# Designing an antibody Fv against a DUF6894 protein

The target is a DUF6894 domain-containing protein from Bradyrhizobium.

Target sequence: MTRYFFDYRPSDSEVAIDETGHELESLDAARAMAFAALGDAAFDKGRDAHEFRLTIDIREGSEVVGTATVTISTT

Starting Fv, with VH and VL each numbered sequentially: VH: QVELVQSGAEVKKPGESLKISCKGSGYRSEYSYIGWVRQAPGKGLEWMGEIYYLTSSTEYSPSFQGQVTISADKSISTAYLQWSSLKASDTAMYYCARDSFFGHYIRYWGQGTLVTVSS VL: DIALTQPASVSGSPGQSITISCTGTSSESAGRIKMSWYQQHPGKAPKLMIYENHYKFSGVSNRFSGSKSGNTASLTISGLQAEDEADYYCSSRSARKIEWVFGGGTKLTVL

Predicted starting complex, target first:
């Protein structure tokens, strides 16, 4: 188990820094968790936004060990 | 879509035990927090605590720590709120609630379970 | 630690605009607070209206808008209608403690 932190960086608002973290068995589990959160965001934002990007930085301590991004474009 | 269906209303006496349930349906349930929110008659909303399905990790509001038990059976996407000994002051509506991983807002609410504790 | 203060009640006439305030008394980090707003009709579960300060949730009327300046969030309802009569709660998640904080709620009366 390793504690991972998930910082939330939307293209259209302020960063949210994760000060709590989550104990997970691997970086792959952390990526899966980030993608689940990105899926929720894409669904919610996609109904009202033409352009939106959300990036989640996955940290171990202070080190970014992974990054996940969703981009929404509607016309 | 995602639905949270709670168990039915309960009428109990002080000192009795109770376990109420919240069954979810939808995708990514294992990466979800399920929280419990109390609303006493005529009062506002109070967060009681939550459980993370993947790890069964629980977090409680300081006001409810030791007063209730939050648990889950992820194999059936069901969370539980449990009292070992009910008090009249436990009379309230209880909502389960699902937020996203980051918990910045509560996307889904159950229909509520009314618990009445009286002699 | 966040305490959220709302007026106990507000009222307006059909067709008017009203604003419900929600002021945080957080010791720090006003810019990091993500506010959400919930509507609750009598006997019904709360319903998400506004998230992350200003986004409307799916199915929410364009008459509803949210904003935040400093520690104060605002929910504005324009073109007030009878069905808008409900209780409204603001809420935020504490960054230092993983717990939700709700405001005390505001009863909106449409006269």

All structures and binding effects described here are computed, not measured.

## Round 1

Problem: What does VH Y33H + VL A95E do to the starting design?

Solution: Predicted binding is about unchanged, so the start remains the working design. In CDR-H1, histidine gives up the tyrosine's hydrogen bond and packing with target H22. In CDR-L3, glutamate reaches target A16 and I17, and its backbone bonds to T20. The two effects may cancel.

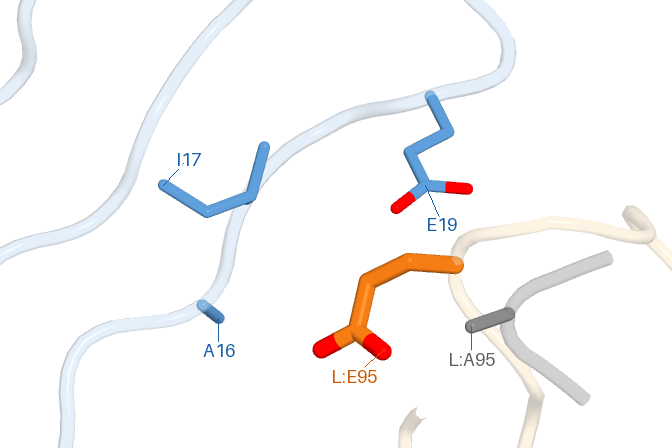
VL A95E near target A16, I17 and E19, with the old side chain gray, the new one orange and target residues blue. Only one of the repeated predictions is pictured each time, with dashes for its possible hydrogen bonds; the text goes by what most predictions agree on, which may be fewer bonds.

## Round 2

Problem: How does VL R96G, in CDR-L3, fare?

Solution: The predicted effect is neutral, and the change is dropped. The arginine only grazes target E19 and glycine makes no lasting contact, so there seems to be little to lose.

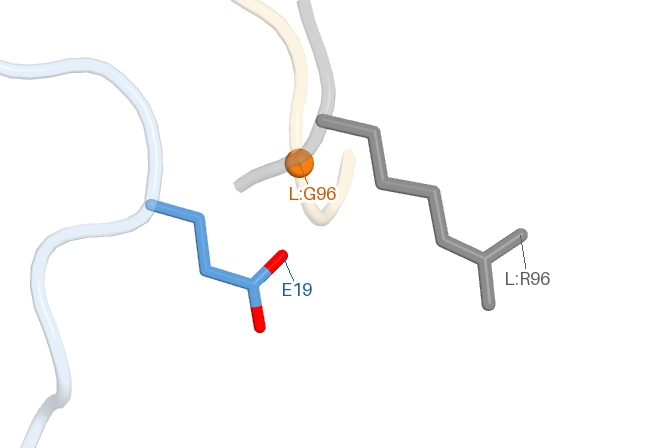
VL R96G beside target E19.

## Round 3

Problem: What follows from VL K34L + VL A95S?

Solution: The pair brings a predicted gain and enters the working design. In CDR-L1, lysine's hydrogen bond to the target E14 backbone gives way to leucine resting against Y8, P10 and E14. The CDR-L3 serine meets target I17. Elsewhere, VL N53 gains a hydrogen bond to target E14, while VL Y55 loses target D12. A nonpolar side chain plausibly suits the tyrosine and proline rings, though neither change is tested alone.

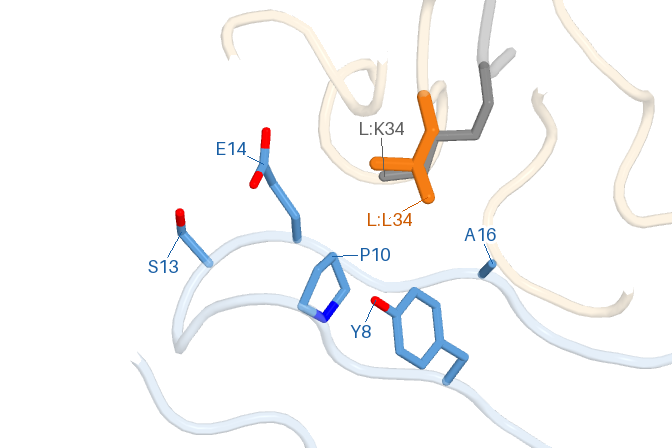
VL K34L among target Y8, P10, S13, E14 and A16.

## Round 4

Problem: What does reversing a CDR-L2 charge with VL K56E do?

Solution: Predicted binding stays about the same, and lysine is retained. Its salt bridge to target D48 disappears, leaving glutamate in marginal contact, which suggests that this ion pair contributes little.

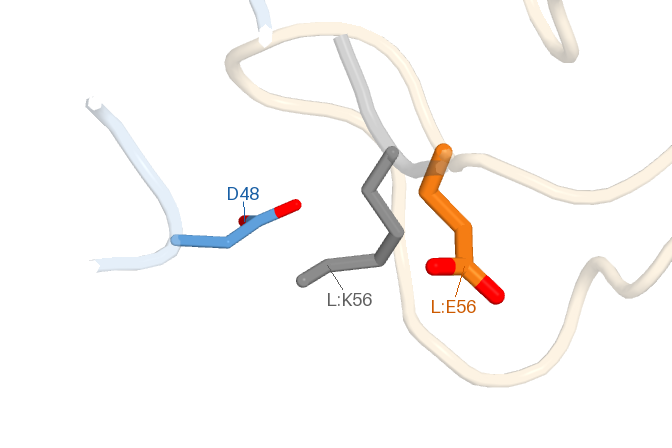
VL K56E beside target D48.

## Round 5

Problem: What is the effect of VH G103I, in CDR-H3?

Solution: Predicted binding is stronger, and the change is kept. Glycine hardly reaches target Y8, whereas isoleucine lies against D40 and A41 on a target helix. Filling this space probably outweighs the packing lost between VH Y52 and target H22, and between VH F102 and target Y8.

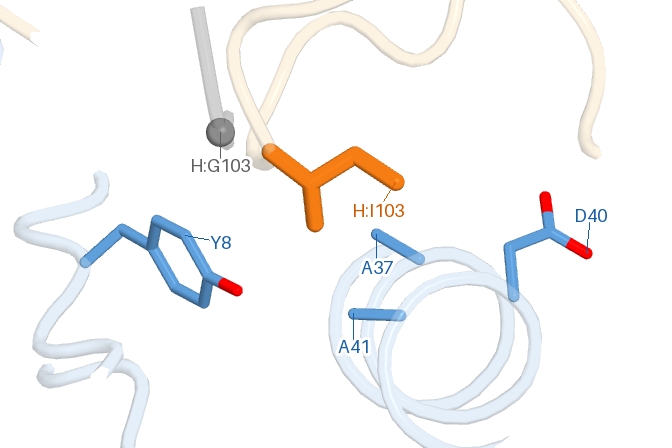
VH G103I with target Y8, A37, D40 and A41.

## Round 6

Problem: How does VH Y31F + VL L34I compare with the working design?

Solution: It gives a predicted loss and is set aside. The CDR-H1 phenylalanine keeps the contacts with target A32 and A36 and adds M33. In CDR-L1, however, leucine's fit against target Y8, P10 and A16 dwindles to a light touch on the last two. Isoleucine branches closer to the backbone and may be poorly shaped for this patch.

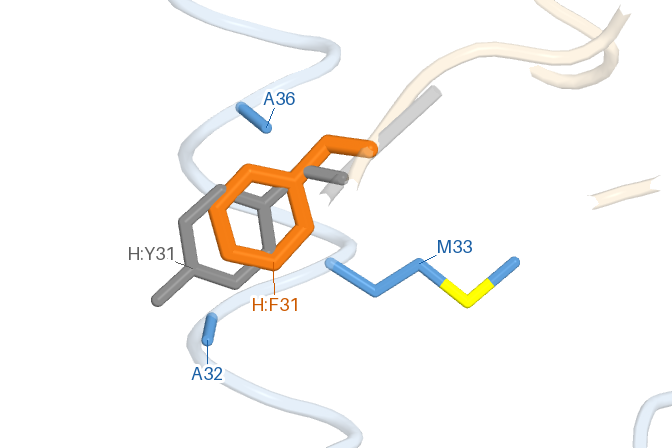
VH Y31F near target A32, M33 and A36.

## Round 7

Problem: What comes of VH L54Y + VH S100I + VL I33S + VL F57P?

Solution: Predicted binding is improved, and all four carry forward. The CDR-H2 tyrosine reaches target M33, where leucine had no stable partner, and the CDR-H3 isoleucine firms up a faint contact with target D40. The CDR-L1 serine forms a backbone-to-backbone hydrogen bond with target V15, while the CDR-L2 proline, like its predecessor, only skims the target. VH R107 also moves a salt bridge from target D40 to D48, and VH Y108 bonds to target D44. No single change can be credited.

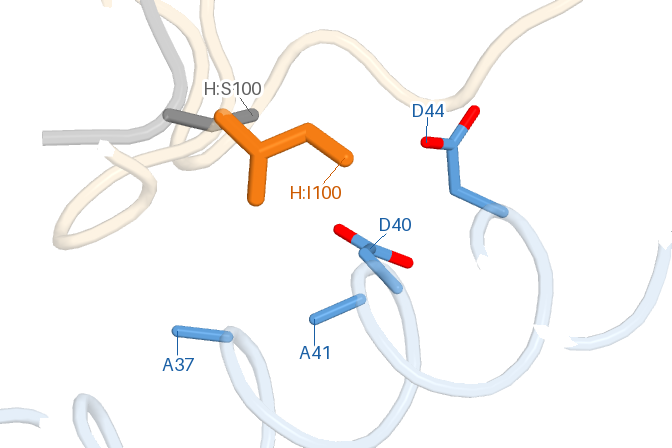
VH S100I with target A37, D40, A41 and D44.

## Round 8

Problem: What happens with VH F102T + VH Y105I + VL L34F + VL I98N?

Solution: Predicted binding is essentially unchanged, and none is adopted. In CDR-H3, threonine loses target M33, A37 and I56 but bonds to the F6 backbone, while isoleucine forfeits tyrosine's hydrogen bond to target D44. VL F34 adds contact with target E14, and VL N98, in CDR-L3, settles against target T20. Gains and losses may balance.

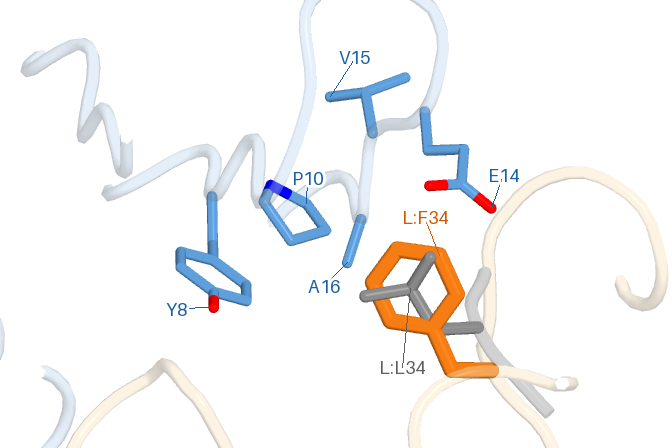
VL L34F among target Y8, P10, E14, V15 and A16.

## Round 9

Problem: Where does VH Y31F + VH F102T + VL I98N lead?

Solution: The predicted effect is positive, making this the working design. VH F31 holds target M33 and A36 just as tyrosine does. VH T102 trades broad nonpolar contact for a hydrogen bond to the backbone of target F6, in a strand, and still touches I56. VL N98 again meets target T20.

The changes' shares cannot be separated, but the result hints that VL L34I was the burden in round 6, and that VH Y105I or VL L34F may have masked a benefit in round 8.

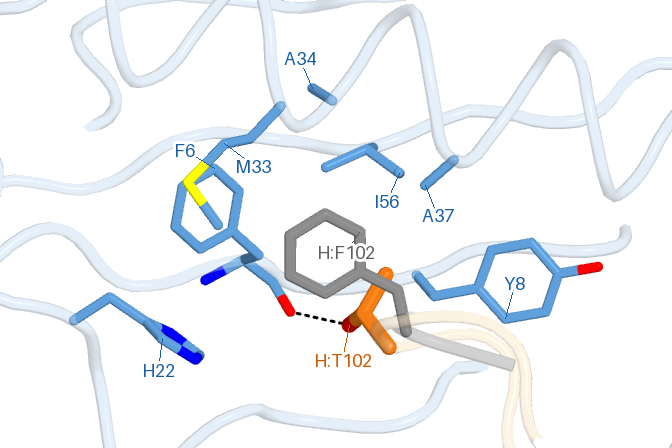
VH F102T with target residues including F6, M33, A37 and I56.

## Round 10

Problem: What does VH S57D + VH F101T do?

Solution: Predicted binding is weaker, so both are discarded. VH position 57, in CDR-H2, has no persistent target contact with either residue. In CDR-H3, phenylalanine spans target F6, H22, M33 and A37, whereas threonine retains only M33. Neighbouring VH T102 also loses its hold on target F6 and I56. Removing the large ring is the likelier cause.

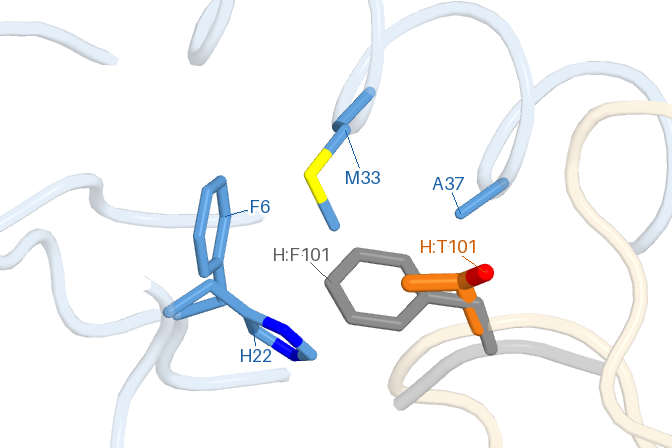
VH F101T near target F6, H22, M33 and A37.

## Round 11

Problem: How does the design respond to VH F101Y?

Solution: Predicted binding is reduced, and phenylalanine stays. Tyrosine adds hydrogen bonds to target D18 and the G21 backbone, but loses A37, and VH T102 no longer bonds to target F6. Accommodating the hydroxyl may shift the loop at a cost the new bonds do not repay.

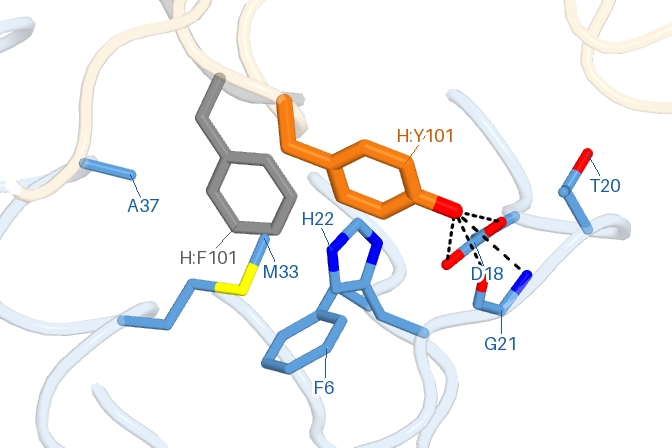
VH F101Y with target residues including F6, D18, G21, H22, M33 and A37.

## Round 12

Problem: What is the result of VL A30G, in CDR-L1?

Solution: The predicted effect is neutral, and alanine remains. Neither residue engages the target consistently. Nearby VL R32 loses its salt bridge to target E19, apparently at little cost.

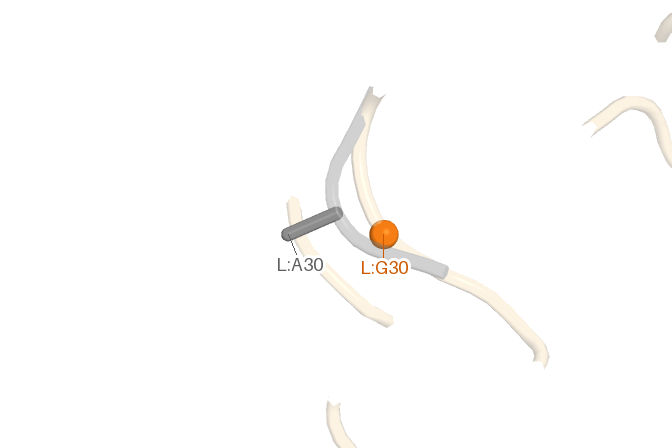
VL A30G, with no target residue near enough to draw.

## Round 13

Problem: How does VH T102V + VH I103L + VL E52V + VL K56R fare?

Solution: The predicted loss is large, and the working design stands. In CDR-L2, VL E52 offers target Y8 a hydrogen bond and packing, and K45 a salt bridge; valine keeps only the contact with P10. VH V102 resembles threonine in shape but lacks its hydroxyl, and the bond to the target F6 backbone goes. VH L103 still meets target Y8 and A41, and VL R56 merely brushes target D48. The missing polar interactions are the probable explanation, although no change is isolated.

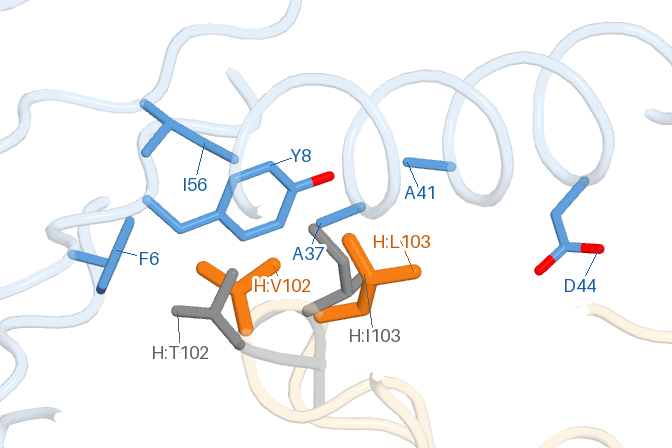
VH T102V + VH I103L with target F6, Y8, A37, A41, D44 and I56.

## Round 14

Problem: What follows from VH R28N + VH I100Q + VH F101P + VH Y105E?

Solution: The predicted effect is negative, and the set is dropped. In CDR-H1, asparagine loses arginine's salt bridge to target D40 and its bond to the A36 backbone. In CDR-H3, glutamine exchanges contact with target A37 for a hydrogen bond to D44, and proline reaches only A37. Glutamate replaces tyrosine's bond to target D44 with a nearby like charge. Both thinner packing and a poorer match to the acidic helix could contribute.

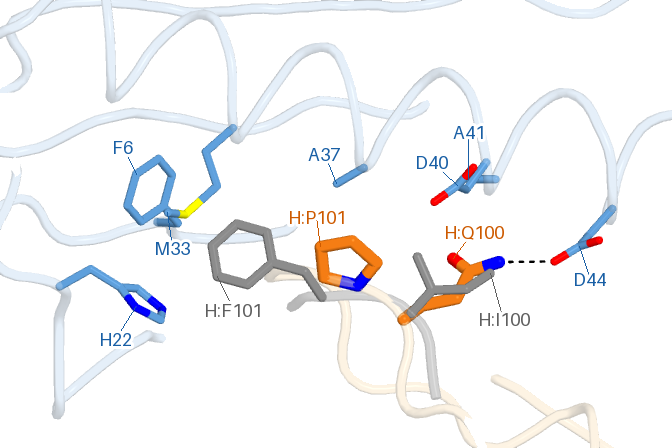
VH I100Q + VH F101P with target F6, H22, M33, A37, D40, A41 and D44.

## Round 15

Problem: What does VH S57D do alone?

Solution: Predicted binding holds level, and serine is retained. Neither side chain has a stable target partner. This points to VH F101T as the source of the predicted loss in round 10.

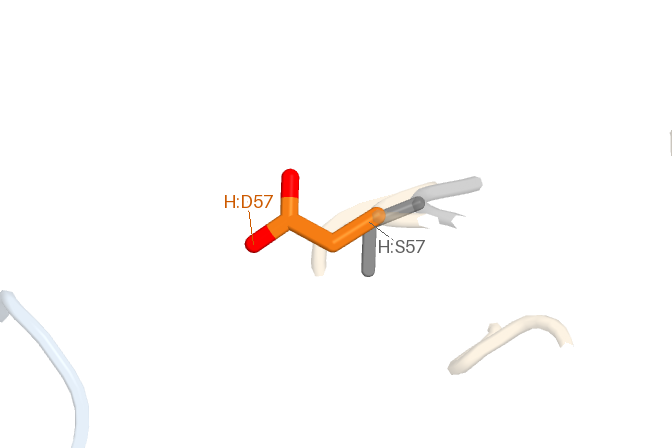
VH S57D, with no target residue within drawing range.

## Round 16

Problem: What is the effect of VL P57H, in CDR-L2?

Solution: Predicted binding is weaker, so proline stays. Both residues only graze target D48, so the local contacts do not explain the result. Elsewhere, VH T102 loses target F6 and I56, which may reflect an indirect shift.

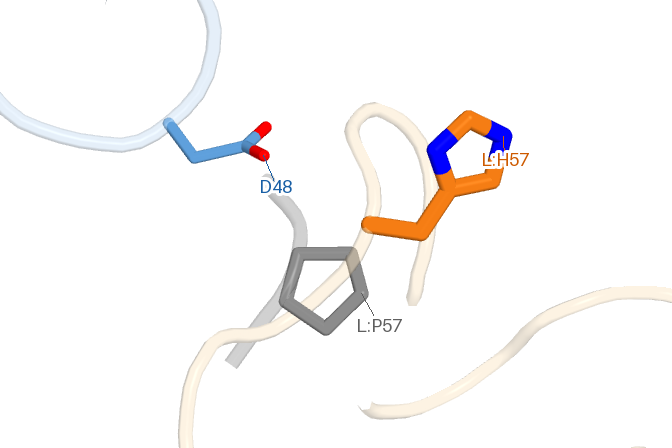
VL P57H beside target D48.

## What the target wants

The best design is the one from round 9, with a confidently modelled interface and far stronger predicted binding than the start. It carries VH Y31F + L54Y + S100I + F102T + G103I and VL I33S + K34L + F57P + A95S + I98N.

Final sequence: VH: QVELVQSGAEVKKPGESLKISCKGSGYRSEFSYIGWVRQAPGKGLEWMGEIYYYTSSTEYSPSFQGQVTISADKSISTAYLQWSSLKASDTAMYYCARDIFTIHYIRYWGQGTLVTVSS VL: DIALTQPASVSGSPGQSITISCTGTSSESAGRSLMSWYQQHPGKAPKLMIYENHYKPSGVSNRFSGSKSGNTASLTISGLQAEDEADYYCSSRSSRKNEWVFGGGTKLTVL

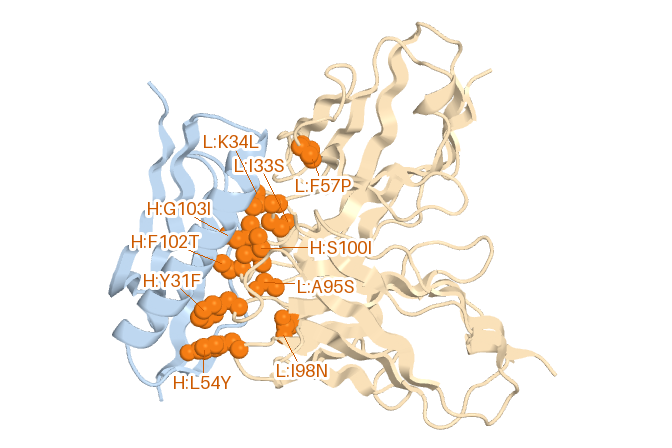
The whole final complex, with the target pale blue, the binder pale orange and side chains that differ from the start as orange spheres.

The predictions favor a largely nonpolar CDR-H3 against the target's helix and strands: phenylalanine at VH 101 across target F6, H22, M33 and A37, and isoleucine at VH 103 against target Y8 and A41. Support for isoleucine at VH 100, threonine at VH 102 bonding to the target F6 backbone, and leucine at VL 34 over target Y8 and P10 comes from combined changes.

Around this core, the favored design supplies complementary polar groups. VH R28, R98 and R107 pair with the target's acidic D40, D44 and D48, while VH Y105 and Y108 hydrogen-bond to target D44. VL E52 engages target Y8 and K45.

The predictions argue against shrinking VH F101 or adding a hydroxyl to it, and against histidine at VL 57. With less certainty about individual causes, they also disfavor isoleucine at VL 34, valines at VH 102 and VL 52, and an acidic side chain facing target D44.